# Antibody swaps against a DUF6980 family protein

The target is a DUF6980 family protein from Cellvibrionales: MFNASVKMISNHCCEKMRSNLGTDIAIKYIPKFREYGVLILDGGSSFQEIDFCPWCGSKLPDSLRDEWFEIVFDKMGLDSSDDPGVPENMKSDLWWIQGNID

The starting antibody Fv, numbered sequentially along each chain: VH: EVKLVESGGGLVKPGGSLKLSCAASGFTFSDYIMSWVRQSPEKRLEWVAEVLAKTGRKYYPDTVTGRFTISRDNAKNILYLEMSSLRSEDTAMYYCTRDGTIIIGSDNFAYWGQGTLVTVSA VL: DILLTQSPASLSASVGETVTITCRASENVYKYLAWYQQKQGKSPQLLVYNADKLAEGVPSRFSGSGSDTQFSLKINTLQPEDFGTYYCQHSLPPPYTFGGGTKLEIK

Here is the predicted structure of the unmutated complex.
Amino acid sequence: MFNASVKMISNHCCEKMRSNLGTDIAIKYIPKFREYGVLILDGGSSFQEIDFCPWCGSKLPDSLRDEWFEIVFDKMGLDSSDDPGVPENMKSDLWWIQGNID
Amino acid sequence: EVKLVESGGGLVKPGGSLKLSCAASGFTFSDYIMSWVRQSPEKRLEWVAEVLAKTGRKYYPDTVTGRFTISRDNAKNILYLEMSSLRSEDTAMYYCTRDGTIIIGSDNFAYWGQGTLVTVSA
Amino acid sequence: DILLTQSPASLSASVGETVTITCRASENVYKYLAWYQQKQGKSPQLLVYNADKLAEGVPSRFSGSGSDTQFSLKINTLQPEDFGTYYCQHSLPPPYTFGGGTKLEIK
Repeated sequence: MFNASVKMISNHCCEKMRSNLGTDIAIKYIPKFREYGVLILDGGSSFQEIDFCPWCGSKLPDSLRDEWFEIVFDKMGLDSSDDPGVPENMKSDLWWIQGNID
Repeated sequence: EVKLVESGGGLVKPGGSLKLSCAASGFTFSDYIMSWVRQSPEKRLEWVAEVLAKTGRKYYPDTVTGRFTISRDNAKNILYLEMSSLRSEDTAMYYCTRDGTIIIGSDNFAYWGQGTLVTVSA
Repeated sequence: DILLTQSPASLSASVGETVTITCRASENVYKYLAWYQQKQGKSPQLLVYNADKLAEGVPSRFSGSGSDTQFSLKINTLQPEDFGTYYCQHSLPPPYTFGGGTKLEIK
């Protein structure tokens, strides 16, 4: 029996958000940064962060991108985001779920 | 000289609240990640809060989340720990630390204050 | 949370001896492991960071080694001031956890 207190963050704000992420719709979610965005149509992979769900209108959680880089660059002393020294839990949402970020 | 001085500890009943302070000197306080670490009467060490320097984001273990709040006043060089809904298992010596982990750059250290004792007893 | 298991829990040794204390992590912590010394009545002090790097002012008779899940702290030629309790801690990422400690006593 799995422990009900161990939860993965996968619910998002509404059913429309959940059903459209990971599809051909140009709304993206980056779990390690807790960041939502829209793709910029420049032929690359650039995207622009959004603050509200386009379907239900709820305010989305703040991005944790700056916190991730502060930890990886300043605290851990690594030189790039793809350094082999980046721990596996920093490559997913685990680092901010397990730290109970405020 | 780096110096960290904790205060605000004392005796409190279960369910009570307490606010700890840590006065920092001898370094540029706003540049450093700061933490609180506690040591139980059984001498177990537990990290209980951290506040980032640049972003100000706050982190906690499951044992204290929702009950403890770390904060910093960079103008006064003071780190705080607000504790609420205190339990007997929160009884410990509480230490202010300048990041008890790894720092890259010119400073190669983790500094601890002398601690302030919190006793939670009926 | 990552569990750190220290061995032994206590150790008796004489001045001049060489001792080794171990720390095992339940998950990969890479090189992000620190060692602390706590003398009776005082706060902990950092000895080793990043598994094998000595903190400033720490005598060269201390050395750390290991990576991933297995780590050791070695103290060569024990001095009277080395008796106390030693803790390991994984230093990244949150939540940080400590080992249960190893008490080093004079024989």

All structures and binding changes here are computed predictions, not measurements.

## CDR-H2 and CDR-L3

Problem: If VH K54->I, VH T101->S, VL S91->A and VL P93->R were the only differences from the starting baseline, would predicted binding remain the same?

Solution: No, it would fall sharply. The variant has no reliable docking, so its contacts are unknown. In the baseline, VH K54 forms a salt bridge with target D74, which uncharged isoleucine cannot do. That may contribute, though any of the swaps could be responsible.

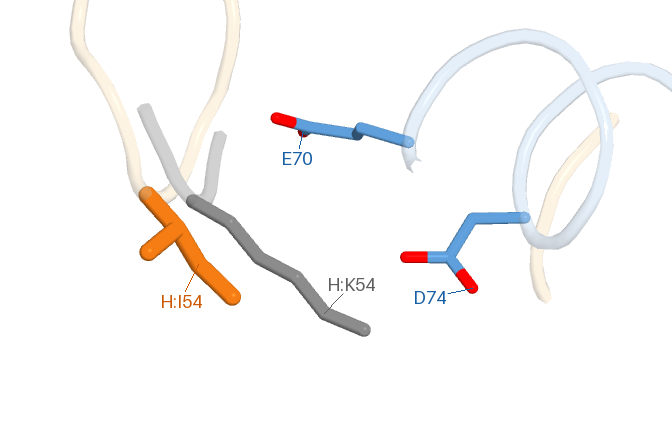
VH K54->I is laid onto the baseline pose near target E70 and D74, with the old side chain gray, the new one orange and target residues blue. Only one of the repeated predictions is pictured each time, with dashes for its possible hydrogen bonds; a bond that most other predictions lack is treated as absent in the text.

Problem: Is VL P95->R positive, negative or null for predicted affinity?

Solution: Positive, most likely. This CDR-L3 proline only rests against target Q98. Arginine keeps that contact and adds a hydrogen bond to the Q98 backbone, which proline cannot donate and which plausibly explains the gain. The variant becomes the baseline.

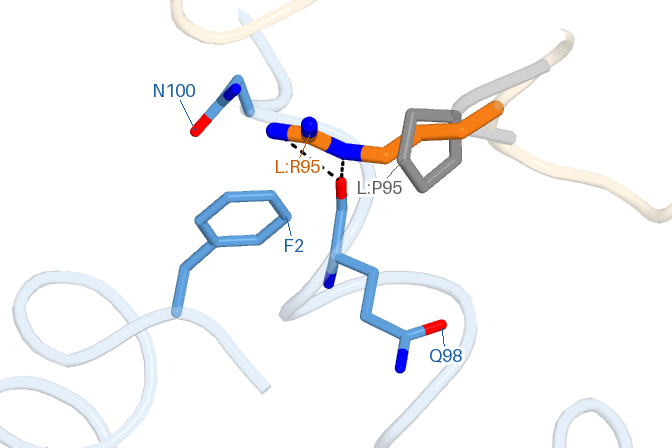
VL P95->R is shown with target Q98 and N100.

Problem: Following VH L52->Y, VH G100->I, VL Y32->H and VL Y96->D, how does predicted binding compare with the baseline?

Solution: It is comparable, and the baseline stays. VL D96 turns a packing contact with target K75 into a salt bridge, and VH Y52 reaches K75 while leaving target E67. However, VL H32 lacks tyrosine's hydrogen bond to the target G85 backbone, and VH Y60 loses its backbone bond to target G99. Gains and losses may cancel.

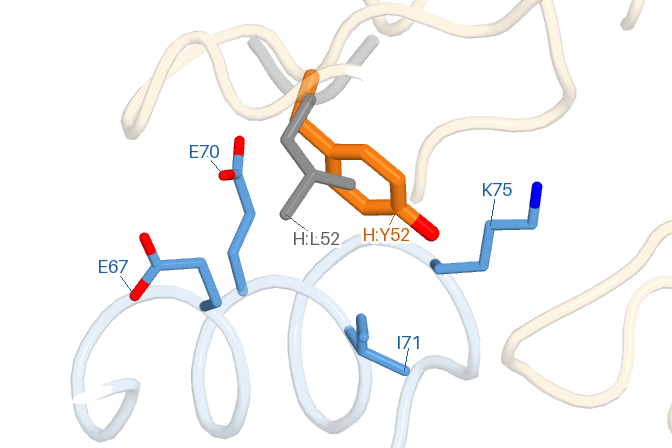
VH L52->Y is shown with target E67, E70, I71 and K75.

Problem: Would VL P93->G be a gain or a loss for predicted binding?

Solution: A loss, so it is not kept. Proline packs against target I71 and M76, and its backbone bonds to target N89. Glycine trades these for a backbone bond to target K75, while neighboring VL P94 slips off target Q98 and G99. In this particular loop, the rearrangement seems to cost more than it returns.

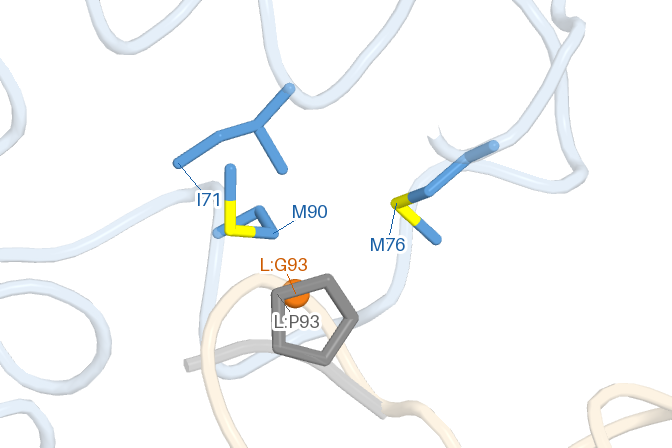
VL P93->G is shown with target I71, M76 and M90.

## The loops around target E67 to M76

Problem: With VH T55->H, VH R57->V, VL P93->Y and VL Y96->Q, would predicted binding remain the same?

Solution: No, it would decrease, and the baseline stays. VH H55 bonds to target E67 but gives up threonine's hydrogen bonds to target E70. VH V57 cannot replace arginine's salt bridge with E67. VL Y93 adds packing on target K75 and W95, while VL Q96 only grazes K75. A poorer match to the acidic helix is one plausible cause.

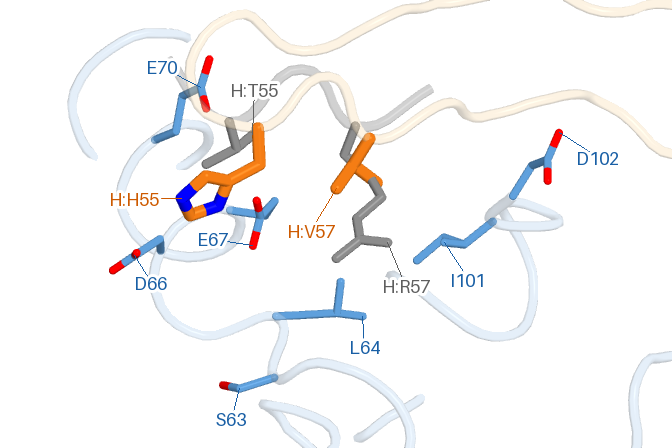
VH R57->V and T55->H are shown with target L64, D66, E67 and E70.

Problem: How do VH I33->V, VH Y59->W, VH D99->S and VL Y32->K rate together for predicted affinity: positive, negative or null?

Solution: Strongly negative, most likely, so none is kept. VH V33 still touches target K75, but neutral VH S99 loses aspartate's salt bridge to it. VL K32 loses tyrosine's bond to target G85 and most of its contact with target M76. VH W59 trades target G99 for I71. The weakened hold on K75 and M76 is a likely contributor.

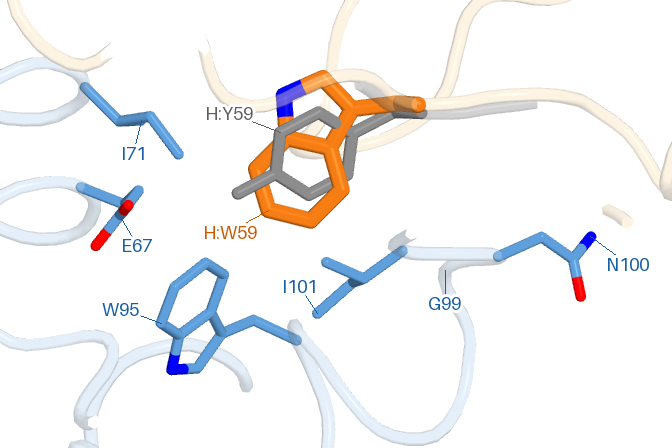
VH Y59->W is shown with target I71, W95, G99 and I101.

Problem: Following VH I33->F, VH I102->K, VL Y30->L and VL P94->I, how does the variant compare with the baseline?

Solution: It is predicted to bind better and becomes the baseline. In CDR-H1, the larger VH F33 extends packing from target K75 to E70 and I71. VL I94 also settles on I71, leaving proline's contacts with target W95, Q98 and G99. VH K102 just brushes target D74, and VL L30 loses a bond to the target E88 backbone. Fuller coverage of the helix may help, but no swap is isolated.

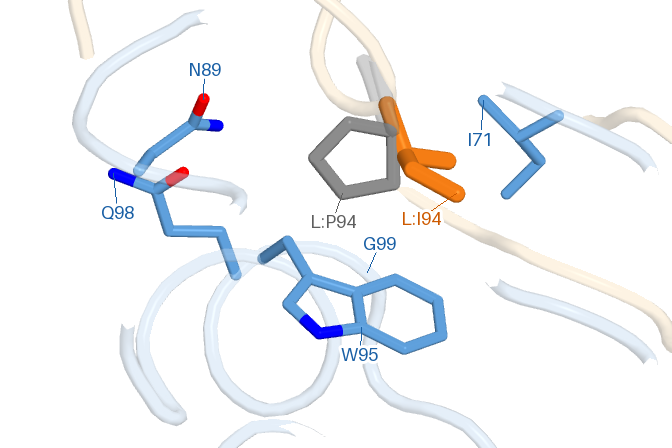
VL P94->I is shown with target I71, W95, Q98 and G99.

## CDR-H3 and the neighboring loops

Problem: Is VH I104->P an expected gain or loss for binding?

Solution: Neither one, and the baseline stays. This CDR-H3 isoleucine has no stable target contact, and proline only skims target G77. The position probably lies too near the edge to matter much.

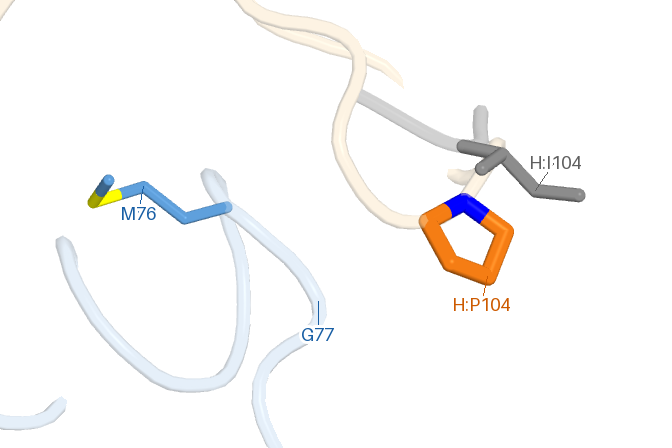
VH I104->P is shown with target M76 and G77.

Problem: If the swaps were VH F33->L, VH Y59->W, VL L92->F and VL Y96->N, would predicted binding hold steady?

Solution: No, it would decrease, so none is kept. VH L33 loses phenylalanine's packing on the helix, and the shorter VL N96 loses tyrosine's hydrogen bond to target K75. VH W59 keeps the same partners. VL F92 moves from target P87 onto I71, K75 and M76, but that apparently does not compensate.

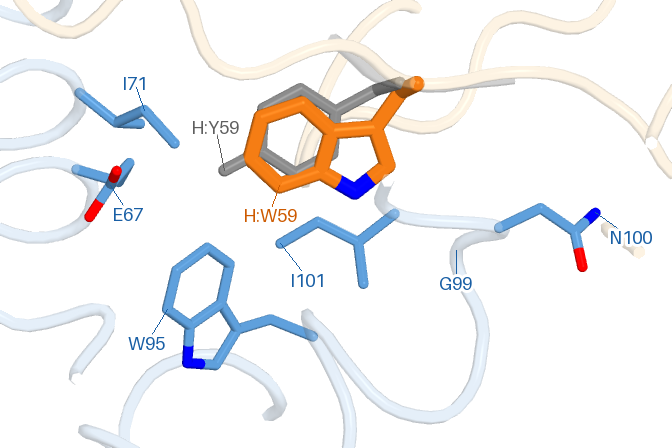
VH Y59->W is shown with target W95, G99 and I101.

Problem: Are VH F33->Y, VH K54->R, VH S106->E and VL P93->L together positive, negative or null for predicted affinity?

Solution: Strongly negative, most likely, and the baseline stays. No dependable complex emerges, so contacts cannot explain the drop. In the baseline, VH F33 and K54 meet the target helix, while VH S106 and VL P93 touch target M76. Bulkier side chains might crowd these sites.

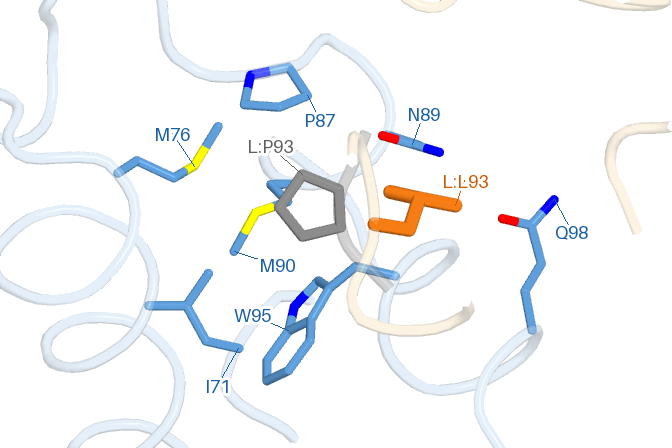
VL P93->L is shown with target I71, M76, N89 and M90.

Problem: Following VL K31->N and VL S91->E, how does predicted binding compare with the baseline?

Solution: It is about the same, and neither is kept. These CDR-L1 and CDR-L3 positions lack lasting target contacts both before and after, which probably explains why shifting their charge does so little.

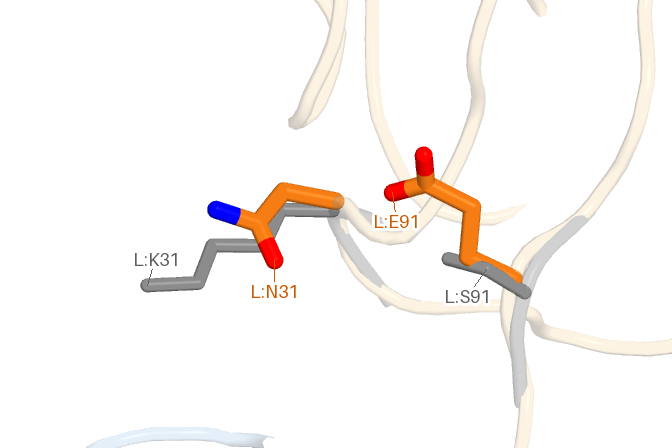
VL K31->N and S91->E are shown, with no target residue near enough to draw.

Problem: Would VH I104->P with VL P93->G be a predicted gain or loss?

Solution: Neither one, so the baseline stays. VH P104 remains peripheral. VL G93 again trades proline's contacts for a backbone bond to target K75, but now VL L92 takes over the bond to target N89, and VL Y32 packs on target G85. Glycine's effect seems to depend on its surroundings, which now include VL I94.

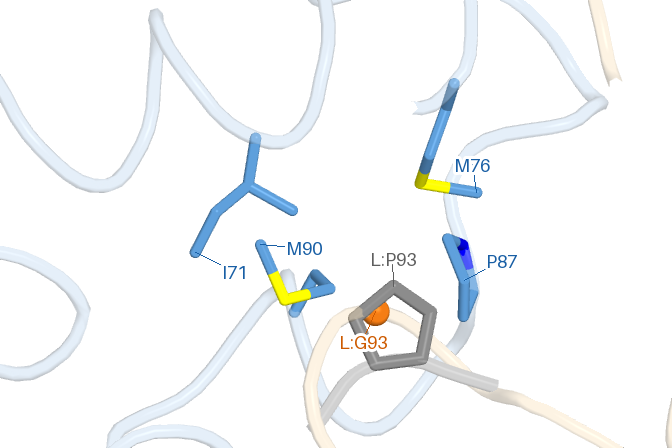
VL P93->G is shown with target I71, M76 and P87.

## The rim near target W95 to I101

Problem: With VH K54->R, VH R57->Y, VH Y59->R and VL Y96->W, would predicted binding remain the same?

Solution: No, it would decrease, and none is kept. VH R54 stays positive yet loses the salt bridge to target D74. VH Y57 gains a hydrogen bond to target N100 but loses the salt bridge to target E67. VH R59 gives up tyrosine's packing, and framework residues VH Y60, D62 and T65 lose contacts with N100. VL W96 packs on target K75 without tyrosine's hydrogen bond. These losses probably add up.

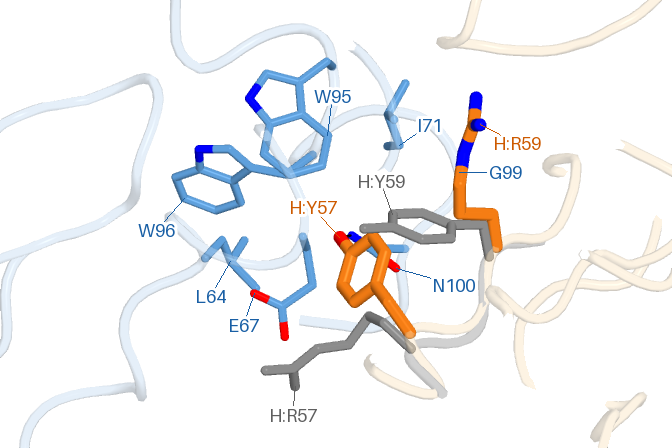
VH R57->Y and Y59->R are shown with target E67, W95, G99 and N100.

Problem: How do VL L92->I and VL I94->P rate for predicted affinity?

Solution: Null, most likely, so the baseline stays. VL I92 sits on target P87 just as leucine does. VL P94 leaves target I71 and returns to W95, Q98 and G99. The two packing arrangements appear similarly useful.

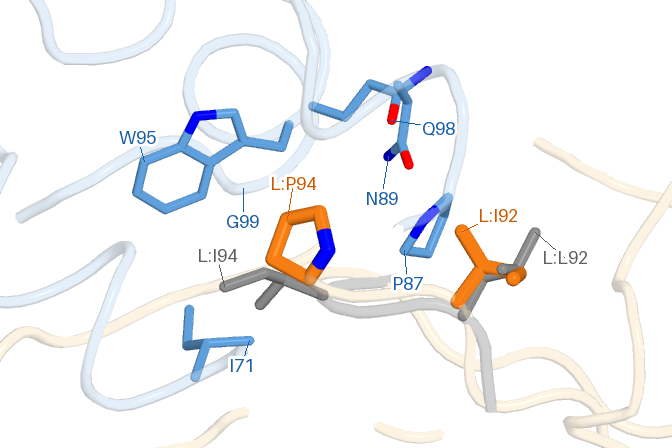
VL I94->P and L92->I are shown with target I71, P87, W95 and Q98.

Problem: Following VH T101->R and VL I94->S, how does the variant compare with the baseline?

Solution: It is predicted to bind comparably and is not kept. VH R101 gains only a glancing contact with target D74, with no salt bridge. VL S94 replaces packing on target I71 with a hydrogen bond to the target W95 backbone, suggesting that this site accepts a small polar side chain too.

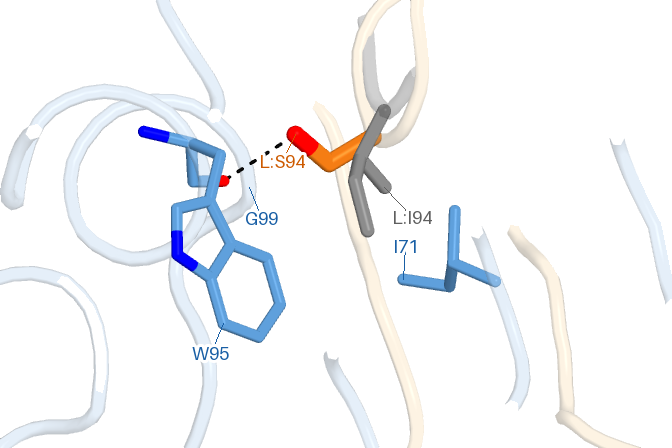
VL I94->S is shown with target I71, W95 and G99.

## The pocket around target K75

Problem: Would VH L52->K, VH G105->Q, VH S106->G and VL Y96->F be a predicted gain or loss?

Solution: A large loss, and the baseline stays. The variant cannot be placed reliably, so the cause is uncertain. VH K52 puts a charge where leucine packs on target E67, E70 and I71, and VL F96 lacks the hydroxyl that bonds to target K75. The CDR-H3 swaps could also disturb the loop beside target M76.

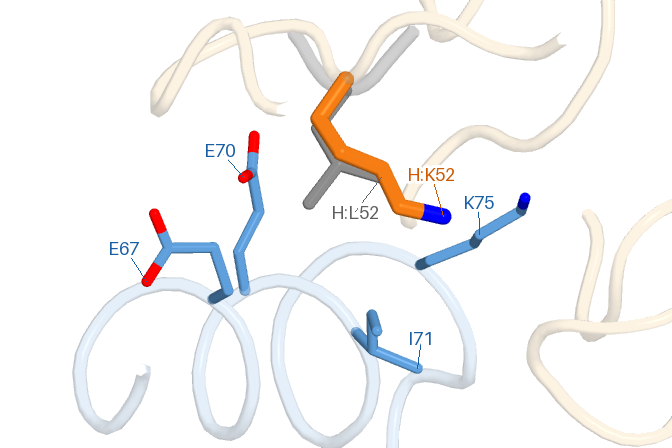
VH L52->K is shown with target E67, E70, I71 and K75.

Problem: If VH E50->G and VL P93->G were the only differences, would predicted binding remain the same?

Solution: No, it would increase, and the variant becomes the baseline. VH G50 gives up glutamate's salt bridge to target K75, but VL G93 offers K75 a backbone hydrogen bond, and VH D99 still pairs with its charge. VH F33 shifts from target I71 to D74. Since VL P93->G brings no gain in the earlier variants, removing glutamate probably matters, perhaps by relieving crowding, though it is never tested alone.

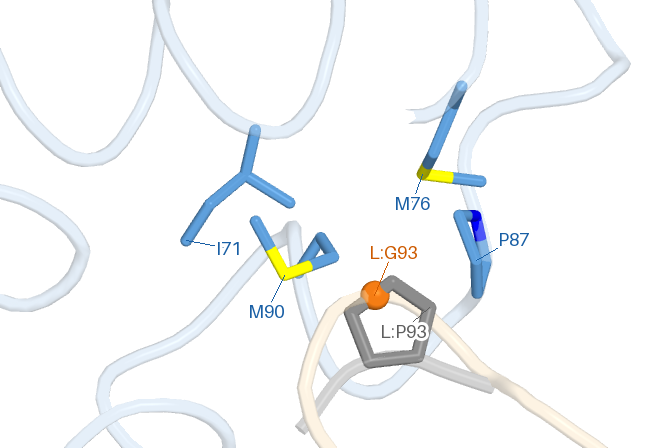
VL P93->G is shown with target I71, M76 and P87.

Problem: Are VH F33->I and VH D99->G together positive, negative or null for predicted affinity?

Solution: Strongly negative, most likely, and neither is kept. No credible pose is found. The swaps remove the aromatic ring lying across target E70, D74 and K75, along with the remaining salt bridge to K75. Either or both could explain the drop.

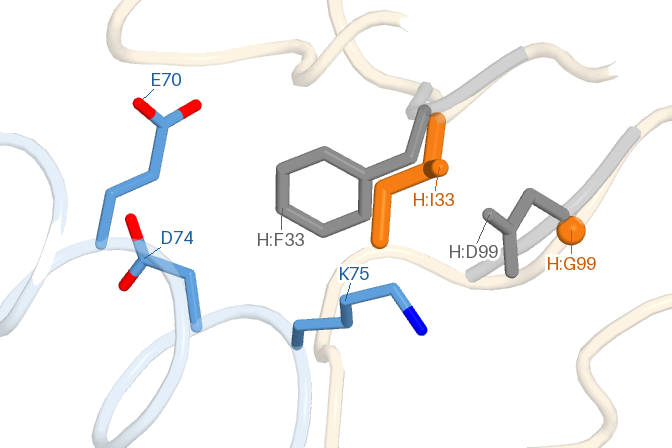
VH F33->I and D99->G are laid onto the baseline pose with target E70, D74 and K75.

## What this target wants

The best design carries VH I33->F, E50->G and I102->K with VL Y30->L, P93->G, P94->I and P95->R. It is predicted to bind far better than the start, with a confidently modelled interface.

Its sequence: VH: EVKLVESGGGLVKPGGSLKLSCAASGFTFSDYFMSWVRQSPEKRLEWVAGVLAKTGRKYYPDTVTGRFTISRDNAKNILYLEMSSLRSEDTAMYYCTRDGTKIIGSDNFAYWGQGTLVTVSA VL: DILLTQSPASLSASVGETVTITCRASENVLKYLAWYQQKQGKSPQLLVYNADKLAEGVPSRFSGSGSDTQFSLKINTLQPEDFGTYYCQHSLGIRYTFGGGTKLEIK

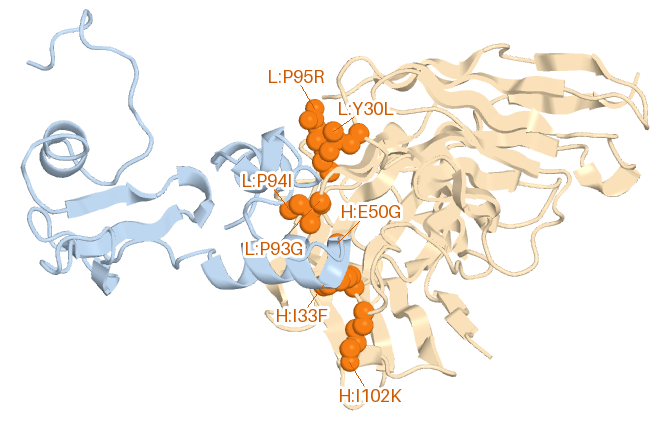
The whole final complex shows the target in pale blue, the binder in pale orange and the changed side chains as orange spheres.

The predictions favor surrounding target K75 with an acid at VH D99, an aromatic ring at VH F33, a hydroxyl at VL Y96 and the backbone of VL G93. The extra acid at VH 50 appears dispensable, and glycine at VL 93 comes with a gain only alongside VH G50.

On the acidic helix, they favor positive VH K54 and R57 facing target D74 and E67, polar VH T55 bonding to target E70, and hydrophobic VH L52 against target I71. Around the rim, VL Y32 covers target M76 and G85, VH Y59 and the nearby framework hold target G99 and N100, and VL R95 meets target Q98. That arginine is the only swap with a predicted gain on its own.

VH 104 and VL 31, 91 and 94 appear tolerant. The predictions argue against removing VH D99, replacing VH K54 or R57, or shrinking VH F33, although these warnings all come from variants with several swaps.